The target is the pyruvate, phosphate dikinase regulatory protein from Lactobacillales.

Target sequence: MCSSLDCLSPLVQAISEQLQEEPTERTREKYRLDDEYFKRIAAIEFAVKYDDGKDPRGFSESDVVLLGVSRTSKTPVSIYLAHKGYKASNLPLIPEVPLPKELYQVDAKKLIGLMVNPITIMKFRQSRLDALGMGPEVSYIEMDRIKEELRYQREVFCELGAKVIDVNHMSIEETAQKIIEHIEEQ

Starting binder sequence: MSLIEKAYELAEKMEKNPNKFDEDEYYEIRDKLKERAKNGDKEAAEALFMIAIYYYLAKKARKNQ

Predicted starting complex, target first:
């Protein structure tokens, strides 16, 4: 997990700028903006509560369920969706961990699979390996693990009928907007 | 120190020390910001969303350690 403010500053900055652009100068609009802010607060608190599938009862209450292997864009996308007022939960896909039964009860339209290529995932994971002083053998084993995880998630996406979004070369904002367009389709 | 300044200070603590920030302080500041936001304080509403983001990220950082 990235814990640096620098790693997250662009997301926080982008959201802050968008919040400033939405308010208008009129009293009636001020009232509506207050309602929008509480909707966003409820959405972000929802994302915290139902993060990582901690309580699978949240899947049925979600506007969106984000699926994908660890160290994909699930958390930043969840935050952006919350800024737009959508309740998002997420579930990391781990081959050794059975899927919660509640996931199979969710409307497939709400299920979003985030796909990232293995090299991008390895880049994200490599800083941890470097900090631990791991040699090339560990990097090779980690790449094999990544490929196994991606094979598993592809099987899960197919089994559940999830909408797959390839997030390579897409911003968090573009990814979130594509999700919103999908769930708002009739 | 103003409530807004306290919120930014808390966000910095959560970012820099995700394992050591005071969760009771988070909920106290959150509740005060919620009350002001209910009364139309836009700056409080923005601060409230901001600390919620940093709280989420701090909780995730704790689980990955």

All structures and changes in binding described here were predicted computationally, and none was confirmed by measurement.

## Candidate 1

L57F was flagged for a large predicted loss of affinity. In the starting design, the binder's L57, on helix 3, rested against target L8 and I79. With phenylalanine there, the complex could not be modelled reliably. The ring is just as hydrophobic but larger and more rigid, so it may have fitted this spot poorly.

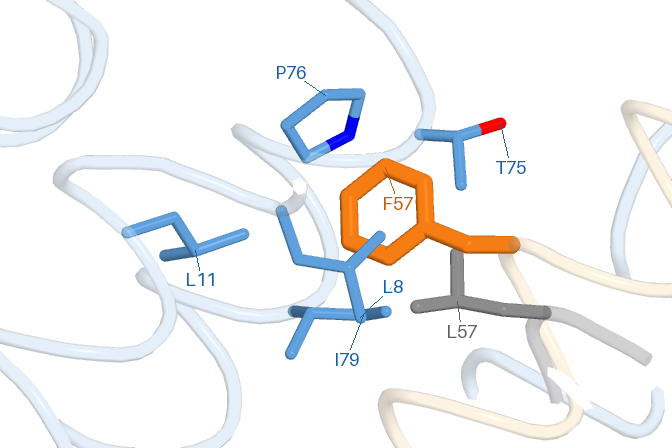
L57F near target L8, T75 and I79, with the old side chain gray, the new one orange and target residues blue. These views use one predicted model apiece and draw its polar contacts as dashes; some don't hold up in repeat predictions, and the text doesn't count them.

## Candidate 2

E15Y gave a weaker predicted binder. E15, on helix 1, had touched target S4 and L5 and hydrogen-bonded to the L5 backbone. The variant had no dependable placement, leaving it unclear whether the lost bond or the added bulk mattered.

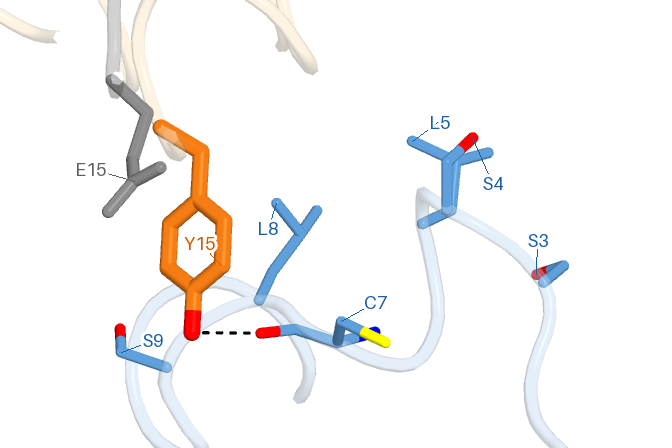
E15Y beside target S4, L5 and L8.

## Candidate 3

Within the binder, Y56N sharply decreased predicted affinity. Y56, on helix 3, had lain against target A47, V48, D51, T75 and I79, with hydrogen bonds to D51 and N90. No convincing complex emerged with asparagine, which can form hydrogen bonds but is probably too short and polar to replace the ring's broad contact.

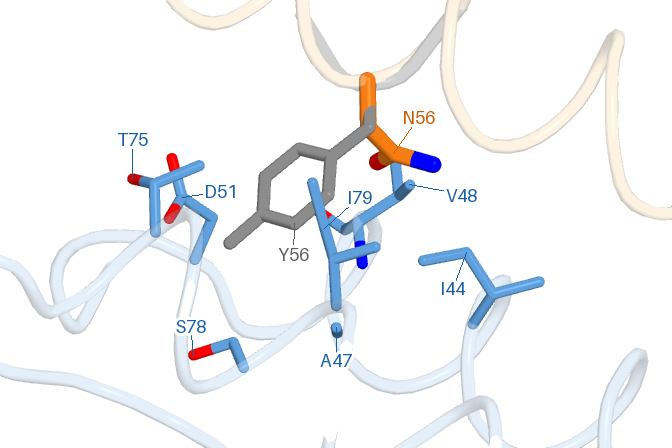
Y56N overlaid on the earlier pose, among target V48, D51, T75 and I79.

## Candidate 4

The variant carrying E15K, K42Q and F49Y was predicted to bind far better than the start. On helix 3, F49 had sat among target I15, R40, I41, I44 and H83. Y49 kept I41 and I44 and hydrogen-bonded to H83, chemistry that suits a hydrophobic patch with a polar edge. K15 gave up the contacts with target S4 and L5 and only grazed Q13, while Q42 left target P23 to brush K30, Y31 and L33.

The binder also shifted: its A45 backbone gained a hydrogen bond to target Y37, and its Y54 lost target V12. No single mutation could take the credit, and all three were carried forward as the working design.

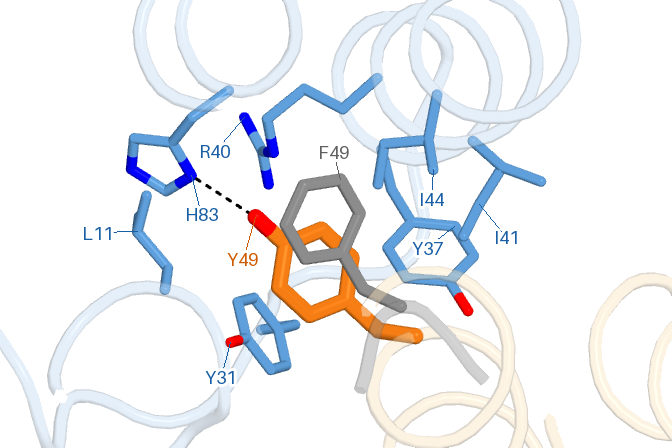
F49Y among target I41, I44 and H83.

## Candidate 5

G40M, Y49L and Y56K together were expected to bind much more weakly than the working design. The binder's G40, in a loop, had just reached target L33, and no trustworthy structure showed where methionine went. Leucine could not supply Y49's bond to target H83, and lysine replaced the Y56 ring with a flexible, charged chain. Either could plausibly have been costly.

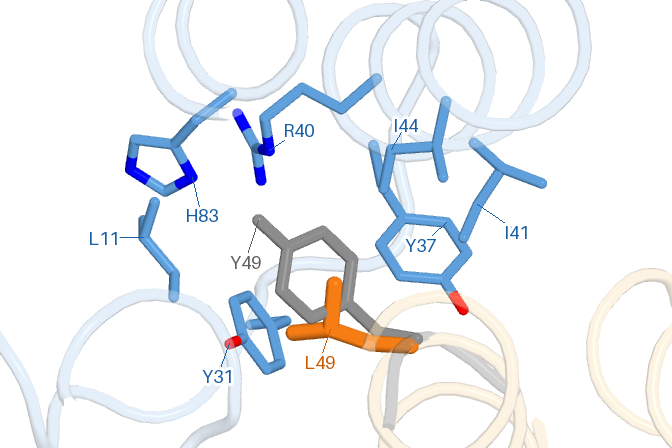
Y49L overlaid on the earlier pose, near target I41, I44 and H83.

## Candidate 6

Against the target, Y8F with E46D and Y49H performed far worse in prediction, with no settled binding mode. Neither binder Y8, on helix 1, nor E46, on helix 3, had held a consistent target contact. Suspicion therefore fell on histidine, a smaller and more polar partner for target I41 and I44, though its effect was not isolated.

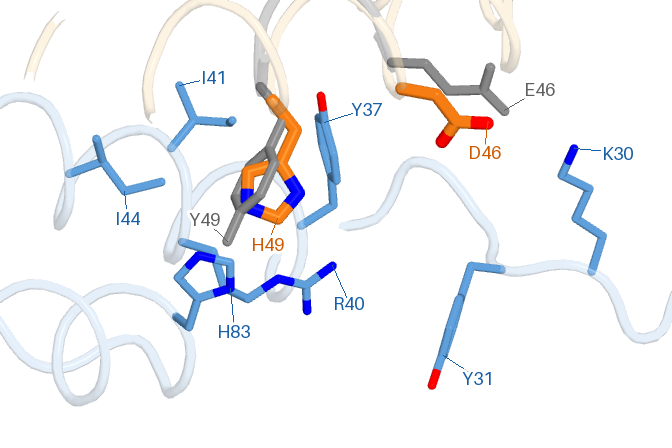
Y49H and E46D near target Y31, I41, I44 and H83.

## Candidate 7

Y8L, A37Y and Y56Q drew a flag for a large predicted affinity loss, and the complex was left uncertain. Binder Y8 had no stable partner on the target, but A37, on helix 2, lay against target F38, where tyrosine may have been too big. Glutamine also removed the ring that had spanned target V48, T75 and I79.

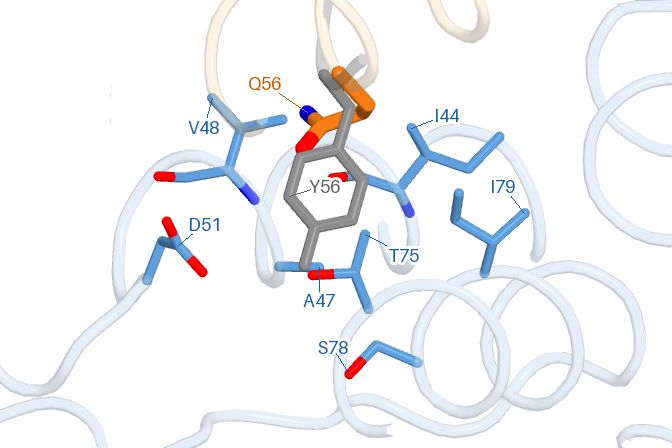
Y56Q overlaid on the earlier pose, among target V48, T75 and I79.

## Candidate 8

I53P, Y56D and K60D made a much poorer predicted binder, which could not be placed reliably. All three lay on helix 3. I53 had only skimmed target L11, I44 and I79, but proline tends to disrupt a helix. K60 had formed salt bridges with target D51 and D52, so aspartates at 56 and 60 probably brought repulsion on top of the lost ring.

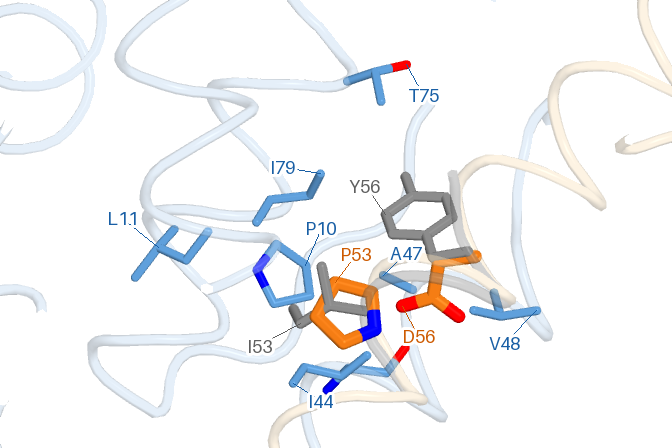
Y56D and I53P overlaid on the earlier pose, near target L11, I44, V48 and I79.

## Candidate 9

Combining K15A, I53E and Y56L greatly lowered predicted affinity and yielded no credible complex. Binder K15 had made little contact to lose. Glutamate at 53 introduced charge where isoleucine had faced hydrophobic target residues, and leucine at 56, although nonpolar, lacked tyrosine's reach. Either might have accounted for the loss.

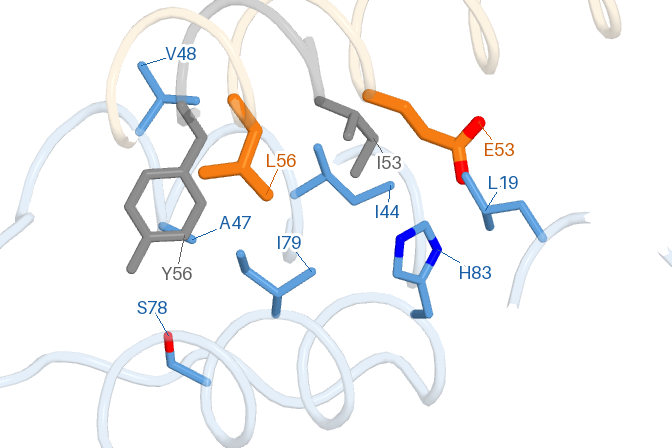
Y56L and I53E near target I44, V48, I79 and H83.

## Candidate 10

The A37I, Q42L and E46D variant was predicted to bind far worse than the working design. Binder A37 had met target F38, Q42 had lightly touched target K30, Y31 and L33, and E46 had no lasting partner. With no reliable structure for the variant, these modest contacts did not explain so large a drop.

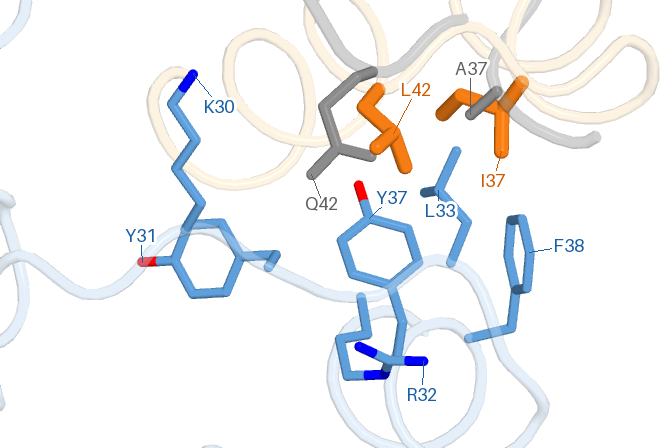
Q42L and A37I overlaid on the earlier pose, near target Y31, L33 and F38.

## Candidate 11

R30F, E46Q and A52P were computed to weaken binding. On helix 2, F30 still touched target E45 but could not keep R30's salt bridge. On helix 3, Q46 reached target Y31, and P52 stayed against I44 as alanine had.

The binder shifted, bringing its K34 to target I41 and its A45 to Y31, but also its D31 near the like-charged E45. Binder Y49 lost its bond to H83, L57 left I79, and K60 fitted less closely against D51. These costs apparently outweighed the new contacts.

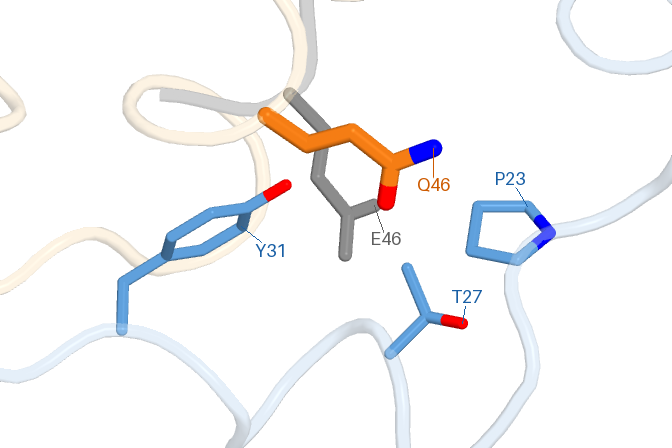
E46Q near target P23, T27 and Y31, with the old binder overlaid on the new pose.

## Candidate 12

L57F, now made in the working design, again performed worse in prediction, though less severely. Leucine had touched target I79; phenylalanine also reached V12 and T75, and binder K60 gained a hydrogen bond to T75. The added contacts did not explain the decline, but both backgrounds favored leucine.

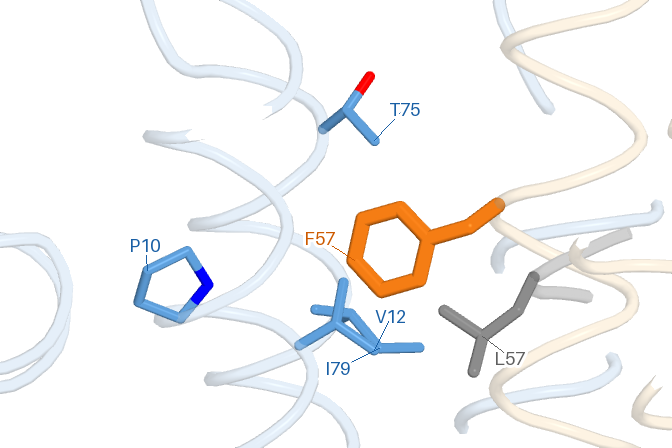
L57F beside target V12, T75 and I79.

## Candidate 13

A52I was flagged for a steep fall in predicted affinity. Alanine had sat against target I44, and isoleucine reached I41 as well. Binder Y54 and L57 picked up target V12, and K60 bonded to T75. Nothing in these gains accounted for the result, though a bulky, branched side chain may have strained a close approach between helices.

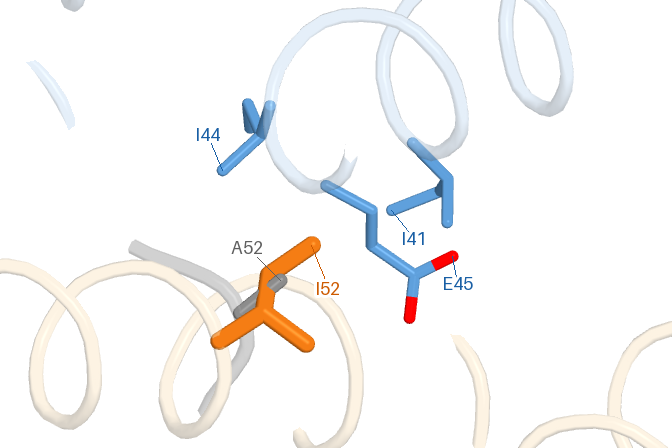
A52I beside target I41, I44 and E45.

## Candidate 14

A45G gave a better predicted binder. Near the start of helix 3, A45 had touched target L33 and Y37 while its backbone hydrogen-bonded to Y37. Glycine shed those side-chain contacts but kept the bond, and binder K60 gained one to target T75. Removing the methyl group may have let the helix settle more comfortably. G45 joined the working design.

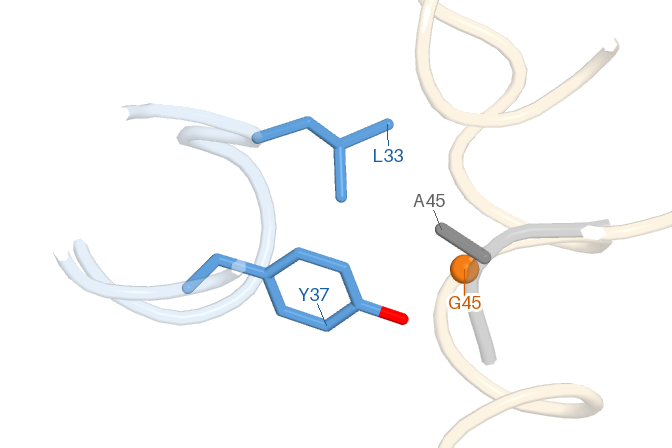
A45G beside target L33 and Y37.

## Candidate 15

Within the binder, A52E greatly decreased predicted affinity, and no dependable complex was obtained. Alanine had faced target I44. Glutamate would put a larger, charged group against that hydrophobic residue and near the acidic E45, a likely mismatch in both size and chemistry.

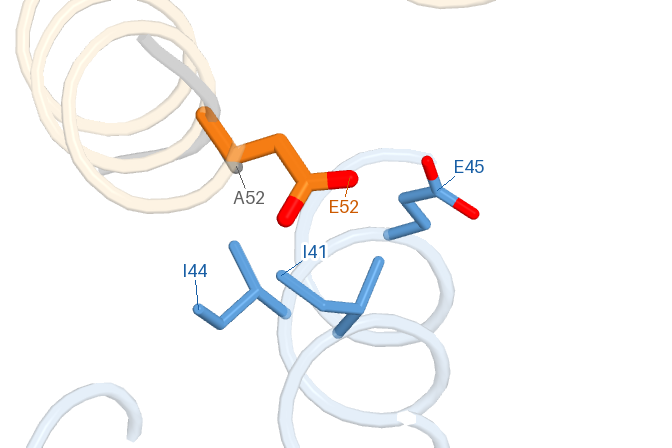
A52E overlaid on the earlier pose, near target I41, I44 and E45.

## Candidate 16

The K38R variant was predicted to bind about as well as the working design. On helix 2, arginine leaned on target F38 just as lysine had, suggesting that either long, basic side chain served. K38 was retained.

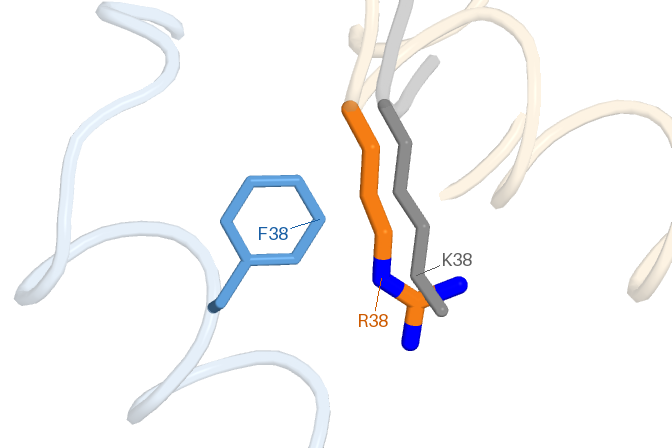
K38R beside target F38.

## Candidate 17

G40K, G45A and Y49T were expected to bind more weakly than the working design. K40 turned a glancing contact with target L33 into a firmer one, with a hydrogen bond to its backbone. A45 regained target L33 and Y37, and binder I53 met I79. T49, however, only hydrogen-bonded to target Y37, where tyrosine had touched L19, Y37, I41 and I44 and bonded to H83. Losing that ring and undoing the favorable glycine at 45 probably both contributed.

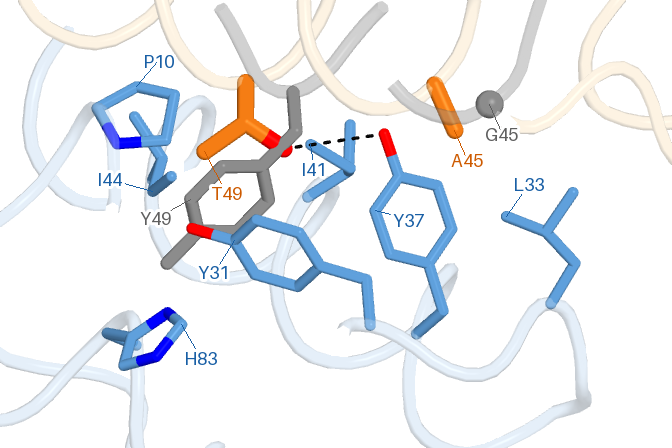
Y49T and G45A near target L33, Y37, I41, I44 and H83.

## Candidate 18

Against the target, K15D with Y56S and K63S performed worse in prediction. D15 lay closer to target L5 than lysine had, S63 in the binder's tail grazed D52, and binder I53 met I44. S56 kept only target I79, giving up A47, V48, D51, T75 and S78, and binder K60 drew back from D51. The missing ring was the likeliest cause, although this complex, unlike the others lacking Y56, could still be modelled.

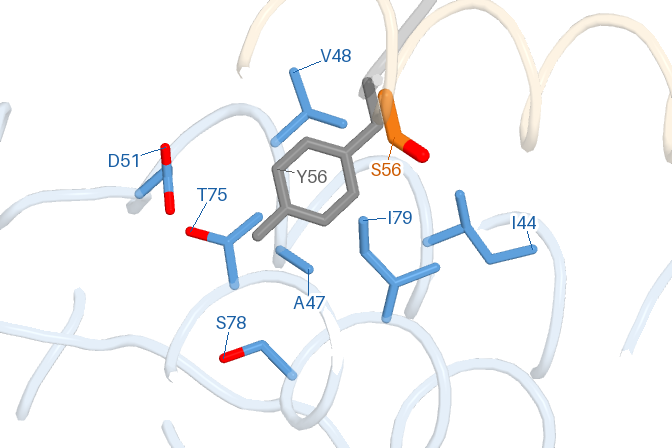
Y56S among target V48, D51, T75 and I79.

## The final design

The best design was candidate 14, which carried E15K, K42Q, A45G and F49Y. It had a confidently modelled interface and was predicted to bind far better than the start.

Final binder sequence: MSLIEKAYELAEKMKKNPNKFDEDEYYEIRDKLKERAKNGDQEAGEALYMIAIYYYLAKKARKNQ

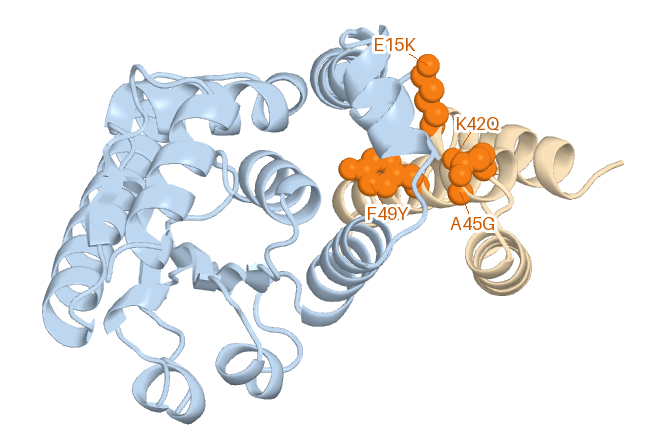
The final complex, with the target pale blue, the binder pale orange and side chains that differ from the start as orange spheres.

The predictions favored a binder that laid helix 3 along the target's hydrophobic surface, anchored by tyrosines. Y56 covered target V48, T75, I79 and their neighbors, and replacing it alone with asparagine was very costly. Y49 covered target L19, Y37, I41 and I44 and bonded to H83, although its mutations were only tested alongside others. Binder L48, Y54 and Y55 extended this surface.

Elsewhere, modest size was preferred: glycine at 45 beside target Y37, alanine at 52 against I44, and leucine at 57 against L5, L8, V12 and I79. Basic residues matched the acidic edges, with binder R30 and K34 pairing with target E45, and K60 with D51 and D52. Lysine and arginine did equally well at 38, against target F38.

The predictions argued against giving up either anchoring ring, enlarging positions 52 or 57, or putting charge at 52. Less directly, they discouraged proline in helix 3 and the loss of those salt bridges. Extra contacts alone did not ensure better predicted binding.